The starting design is a nanobody modelled against the strands of the Eubacteriales sporulation protein YabP, with CDR2 making much of the contact.

Target sequence: MTDERKSSTKTPHSLILENRKLLTATGVSNVDSFDEDTIIAYTDLGEIVIKGKGLHISKLNLETGEMNLDGEINSVSYSENQSASTGFFSKLFK

Starting design: QVQLQESGGGLVQAGGSLRLSCAASGSVSSSDLMGWYRQAPGKQREFVAISQGGSKSNAGSVKGRFTISRDNAKNTVYLQMNSLEPEDTAVYYCNVQVNYRQYWGQGTQVTVSA

Structure prediction before any mutation:
């Protein structure tokens, strides 16, 4: 049975990184920030931080949760955990 | 609340140019992500371009022809569309992401005739 419950993402989160040059992501609910060196986005599994050089977002559909980027990808990491991190919201209020 | 107002759409012949504008009202800063998406008849809405601070990215299909720019003093983002093709015909939507929420404009129609 397919669940009908709503979520902040359209599909489960996945990453495919090809040749350190093309990254395809699903389950992306928001993009927090981007520049040529760093892309920060949110998924149901936490905040993803992608670092590199010449990073360029080539596809972004936040209705379906798809994000593609290209460039030289040096690292991919998750920084915030599954719950709303108190650290981030502590800085935002006020 | 953020409100977005697009303008600049219209009918243009292939090879022509248009410039779209999207003025944001409410609490929008220069560090908030703003961008353009489009939806052609019978297709899903697709990414065109985004801007945040001084950074920009474009979809590959419009690279070299479309340029996003931003006037932070006016909280306005622009899309300069050159070398228009009939395949660019779509409703173009402005989008901004503020505090992890997405806001959309009503869209402006761009029609490119052969």
């Amino acid at each position: 049975m397919t669940d009908e419950r709503k979520s902040s993402t359209k599909t489960p989160h996945s990453l495919i990184l090809e040749n350190r040059k093309l990254l395809t992501a699903t389950g992306v609910s928001n993009v927090d920030s981007f520049d040529e060196d760093t892309i920060i986005a949110y998924t149901d599994l936490g905040e993803i931080v992608i670092k590199g050089k010449g990073l360029h977002i080539s596809k972004l559909n936040l209705e379906t949760g798809e994000m593609n980027l290209d460039g030289e990808i040096n690292s991919v990491s998750y920084s915030e955990n599954q719950s709303a991190s108190t650290g981030f919201f502590s800085k935002l209020f006020k | 609340q953020v409100q977005l107002q697009e303008s600049g759409g219209g009918l243009v012949q292939a090879g022509g140019s248009l410039r779209l504008s999207c003025a944001a009202s409410g609490s929008v800063s220069s560090s908030d992500l703003m961008g353009w998406y489009r939806q052609a008849p019978g297709k899903q809405r697709e990414f065109v371009a985004i801007s945040q601070g001084g950074s920009k990215s474009n979809a590959g299909s419009v690279k070299g022809r479309f340029t996003i720019s931003r006037d932070n003093a006016k909280n306005t983002v622009y899309l300069q569309m050159n070398s228009l093709e009939p395949e660019d015909t779509a409703v173009y939507y402005c989008n901004v992401q503020v505090n992890y929420r997405q806001y959309w404009g009503q869209g402006t129609q761009v029609t490119v005739s052969a």

Numbering is sequential along each chain, not an antibody scheme. The binder's L33, I50, Q52, S55 and S57 gather around target F34, while its framework F47 lies along target I57 to L60. Its CDR3 reaches target N30, V31, Y42 and L62. All structures and outcomes here are computed predictions, with nothing measured in a lab. Every substitution is in the binder, made on the best design so far and compared with it.

Is the S51V, N58Q variant predicted to be a stronger binder? No, much weaker. In CDR2, S51 only grazes target F34, while N58 makes a backbone hydrogen bond with target H56. The variant cannot be placed reliably, so neither substitution can be singled out.

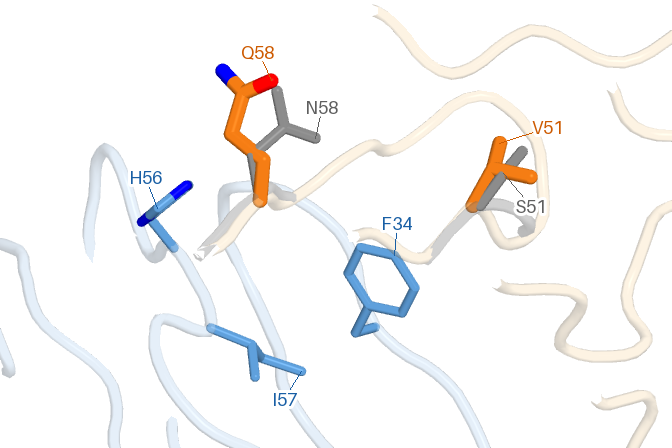
S51V and N58Q overlaid on the earlier pose near target F34, H56 and I57, with old side chains gray, new ones orange and target residues blue. Dashes in these pictures mark polar contacts in a single prediction; a bond that most other predictions lack is treated as absent in the text.

Would K56T with N58P be expected to mature affinity? No, predicted affinity erodes sharply. K56, in CDR2, only brushes target F34, and no dependable pose emerges after the change. Proline lacks an amide hydrogen and restricts the backbone, which may disturb position 58's bond with target H56.

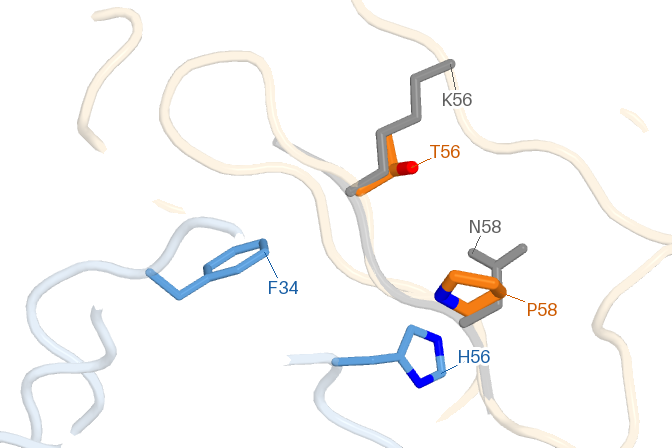
K56T and N58P overlaid on the earlier pose near target F34 and H56.

With N58W and Y100R, would the modelled complex be more or less stable? More stable. W58 keeps the backbone bond to target H56, adds further hydrogen bonding and rests against it, as suits a broad aromatic ring. In CDR3, R100 retains the tyrosine's contact with target Y42 but not N30. Binder Q44 gains a hydrogen bond to target N61, and I50 loses touch with target L60. The richer H56 contact may explain the gain, though neither substitution is isolated. Both carry forward.

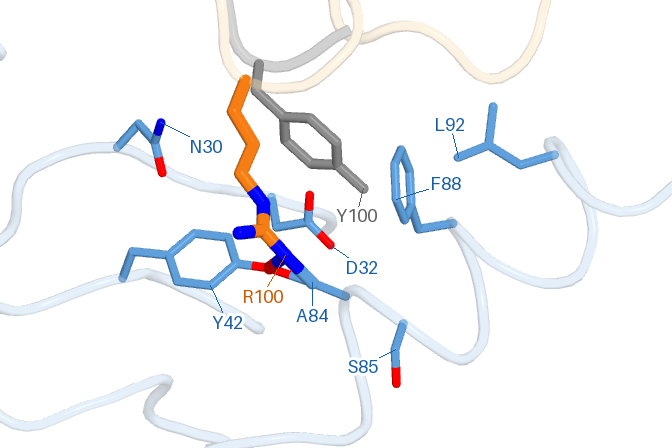
Y100R with nearby target residues, including N30, D32 and Y42.

Do I50L and S55E compromise predicted binding? Yes, severely. In CDR2, I50 sits against target F34, and S55 against target F34 and D35. The variant's placement is uncertain, but glutamate might be repelled by D35, and leucine's different branching might fit F34 poorly.

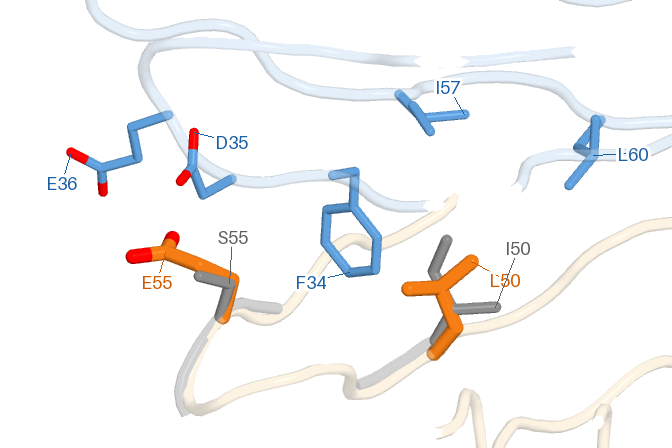
I50L and S55E overlaid on the earlier pose near target F34, D35 and E36.

Would K56T and W58P be worth keeping for binding? No, predicted binding falls steeply, leaving no trustworthy pose. Proline removes the ring that lies against target H56 and may distort the backbone there. K56T again accompanies it, so the blame cannot be divided.

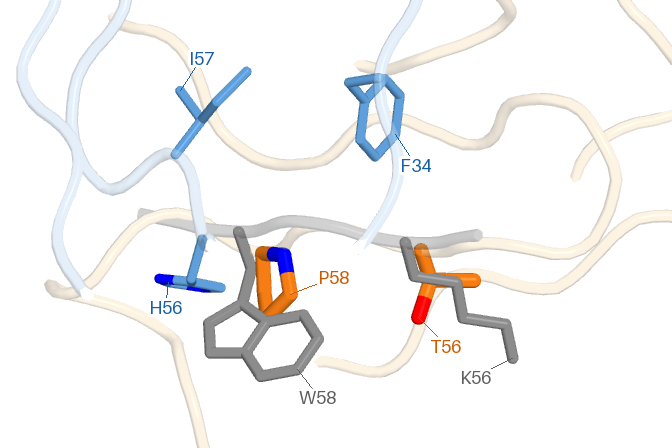
K56T and W58P overlaid on the earlier pose near target F34, H56 and I57.

Is modelled binding tighter or looser after L33I and S51T? Tighter. In CDR1, I33 meets target V31 and F34 as leucine did, keeping a hydrophobic side chain on a hydrophobic patch. T51, like serine, only skims F34. Binder Q97 gains a hydrogen bond to target N30. Both new residues are beta-branched and may steady the binder's strands, though that is inference. Both carry forward.

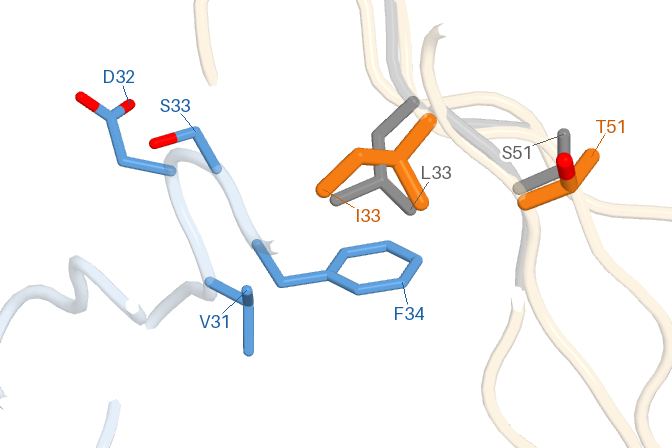
L33I and S51T beside target V31, D32, S33 and F34.

Is the K56T, Y103R variant expected to bind more strongly? No, far more weakly, and its position is unresolved. K56 only brushes target F34 and H56, and Y103, in CDR3, has no consistent contact, so the contacts offer little explanation. K56T has now featured in repeated large losses, though never alone.

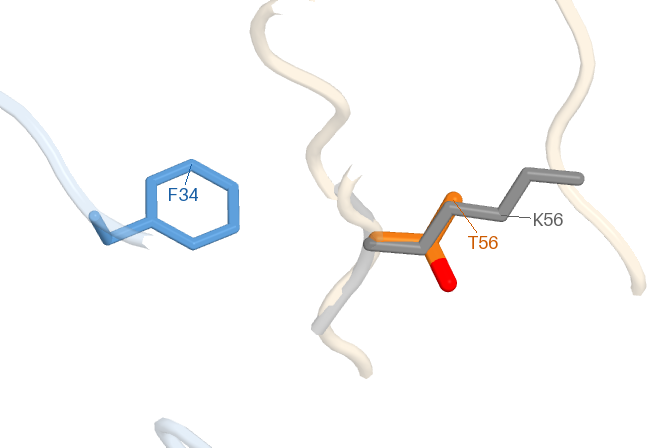
K56T overlaid on the earlier pose near target F34.

Would Q52L with R100M count as affinity maturation? No, predicted affinity drops a long way. Q52 hydrogen-bonds to the backbone of target D32 and F34. Leucine's side chain cannot, and instead leans on target V31 and F34. M100 trades target Y42 for contact and backbone bonding with target S29, while W58 loses its backbone bond to target H56. The exposed target backbone probably needs a polar partner.

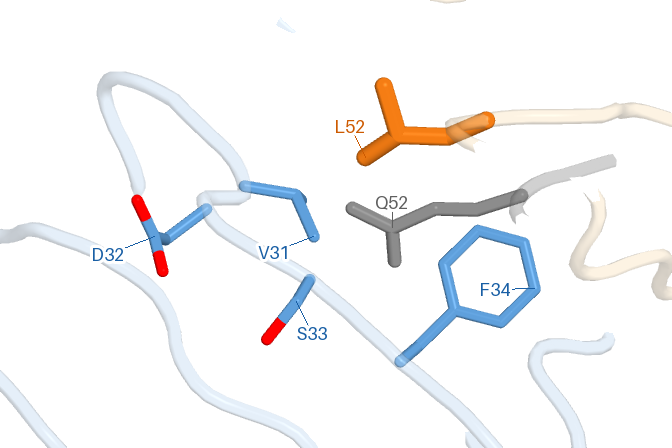
Q52L beside target V31, D32, S33 and F34.

Would I50P and S55V make the modelled complex more or less stable? Much less stable, with no credible pose. Both original residues touch target F34. Proline may disrupt the strand carrying position 50, and valine gives up serine's small polar group beside target D35.

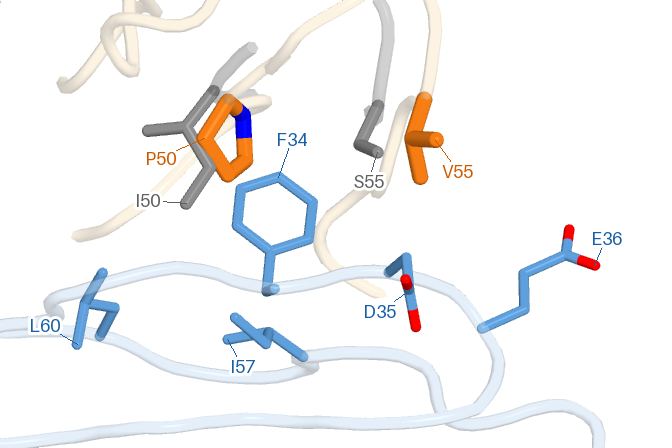
I50P and S55V near target F34, D35, I57 and L60.

Do W58N and R100S compromise expected binding? Yes, greatly. N58 still hydrogen-bonds with target H56 but lacks tryptophan's close packing. The short S100 gives up target Y42 and only grazes target N30, and Q97 loses its bond to N30. Hydrogen bonds at H56 seem insufficient when both large side chains go.

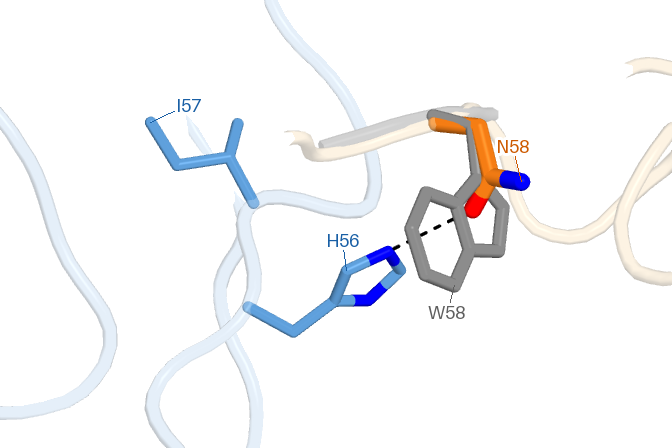
W58N beside target H56 and I57.

Are S55T and S57T worth adopting for binding? No, predicted binding declines heavily, and the pose becomes uncertain. S55 nestles against target F34 and D35, while S57, also in CDR2, touches target I57 and hydrogen-bonds to its backbone. Threonine keeps the hydroxyl but adds a methyl branch, so at least one site may be sensitive to shape.

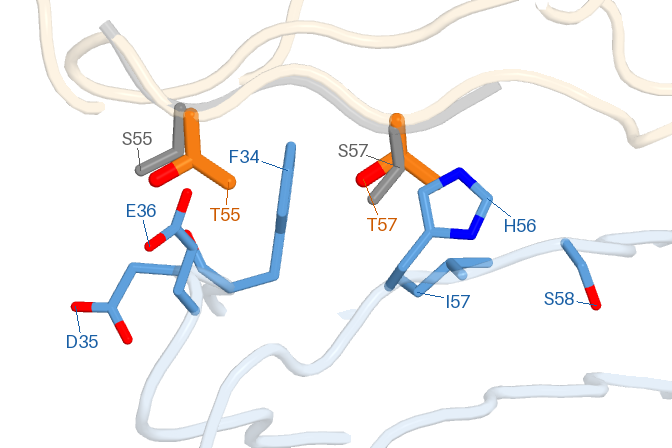
S55T and S57T overlaid on the earlier pose near target F34, D35 and I57.

Is predicted binding tighter or looser with I50Q and R100P? Far looser, with no reliable placement. Glutamine puts a polar amide where isoleucine meets the ring of target F34. Proline removes arginine's reach to target Y42 and constrains CDR3. Either could be responsible.

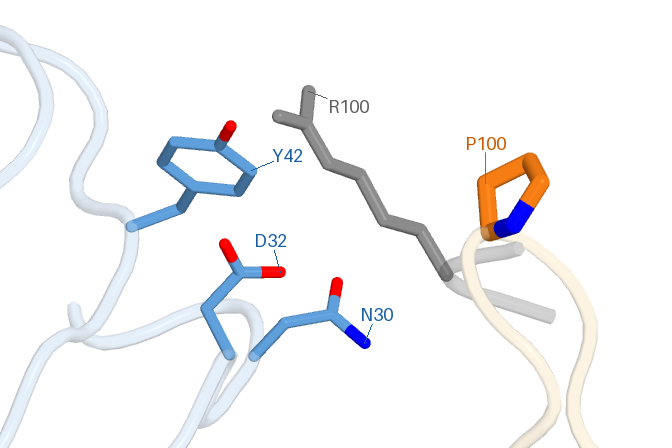
R100P overlaid on the earlier pose near target N30, D32 and Y42.

Is the S31R, Y103R variant a stronger binder in the model? Yes, stronger. Neither position 31, in CDR1, nor 103 touches the target consistently before or after, and Q97 loses its hydrogen bonds to target N30 and V31. The contacts do not explain the gain, though added positive charge might complement the target's acidic residues. Both carry forward. Y103R's presence here deepens suspicion of its earlier partner, K56T.

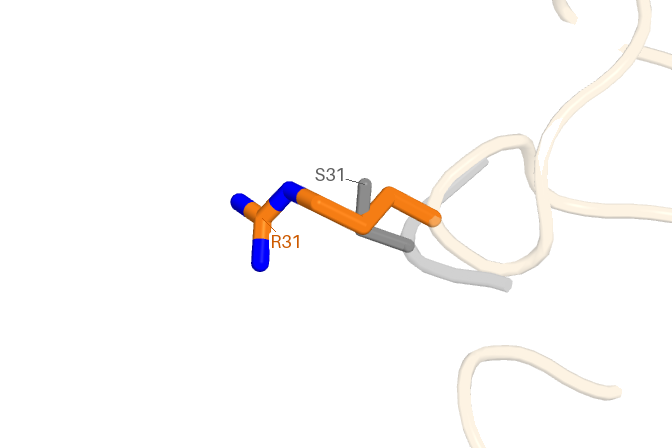
S31R, with no target residue close enough to be drawn.

Would Q52E with S57H be predicted to mature affinity? No, it erodes badly, and the binder has no settled pose. Glutamate loses the hydrogen-bond donor Q52 offers the target backbone and brings negative charge near target D32. Histidine may crowd the spot where serine bonds to target I57.

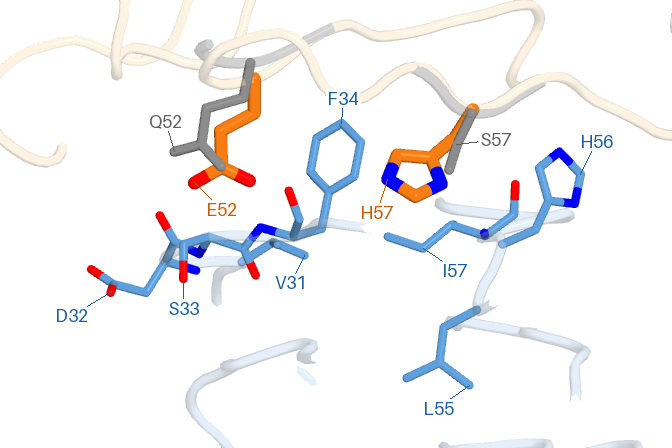
Q52E and S57H overlaid on the earlier pose near target D32, F34 and I57.

With S55R and K56Y, is the predicted complex more or less stable? Less stable. R55 keeps serine's contacts with target F34 and D35 and adds a hydrogen bond to the F34 backbone. Y56 still grazes F34 but no longer target H56. These contacts do not clearly explain the decline, and an added bond evidently guarantees nothing.

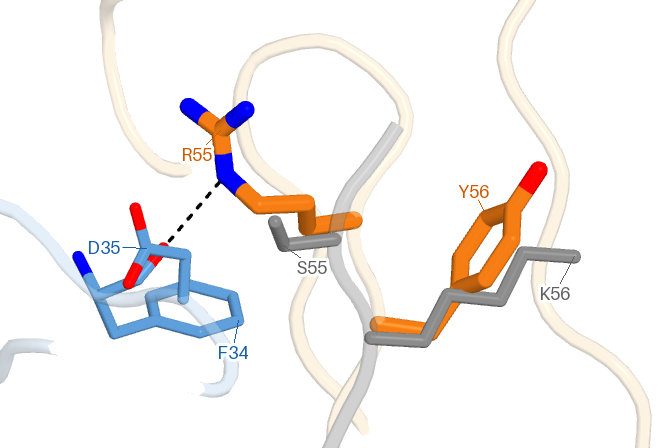
S55R and K56Y beside target F34 and D35.

Do I50T and T51K compromise modelled binding? Yes, substantially, and no convincing pose remains. Threonine offers target F34 less hydrophobic surface than isoleucine, while lysine puts a long, charged chain where T51 only skims that ring. Either may unsettle CDR2.

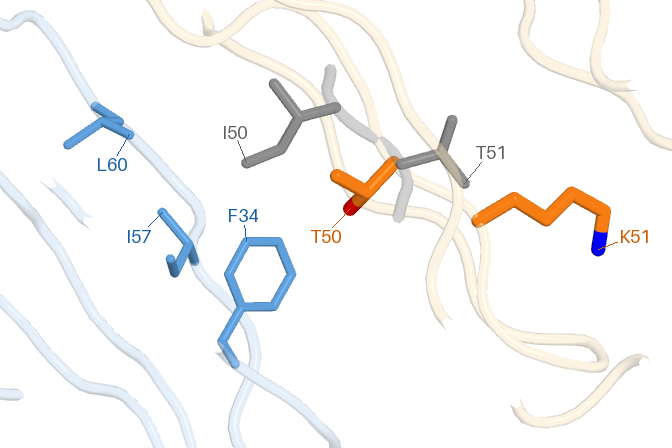
I50T and T51K overlaid on the earlier pose near target F34, I57 and L60.

The best design overall carries S31R, L33I, S51T, N58W, Y100R and Y103R. It is predicted to bind far better than the start, with a confidently modelled interface. Here W58 also pairs backbone to backbone with target I57, and R100 contacts and hydrogen-bonds with target N30 and Y42.

Final design: QVQLQESGGGLVQAGGSLRLSCAASGSVSSRDIMGWYRQAPGKQREFVAITQGGSKSWAGSVKGRFTISRDNAKNTVYLQMNSLEPEDTAVYYCNVQVNRRQRWGQGTQVTVSA

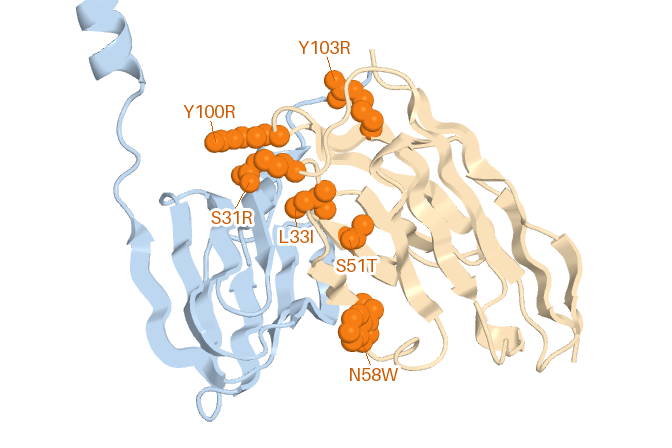
The final complex, target pale blue and binder pale orange, with side chains that differ from the start as orange spheres.

For this target, the predictions favor hydrophobic binder residues, I33 and I50, around target F34, with a neutral, polar Q52 bonding to the neighbouring backbone. They favor small serines at binder positions 55 and 57, tryptophan at 58 against target H56, and a long arginine at 100 reaching target Y42. Binder F47 and Q102, never varied, cover target I57 to L60 and L62, respectively. Arginines at binder positions 31 and 103 help as a pair without steady contact.

The predictions disfavor prolines at the interface, acidic residues facing target D32 or D35, and replacing binder I50, Q52, S55, S57 or K56. Because substitutions always came in pairs, each single-position preference remains an inference.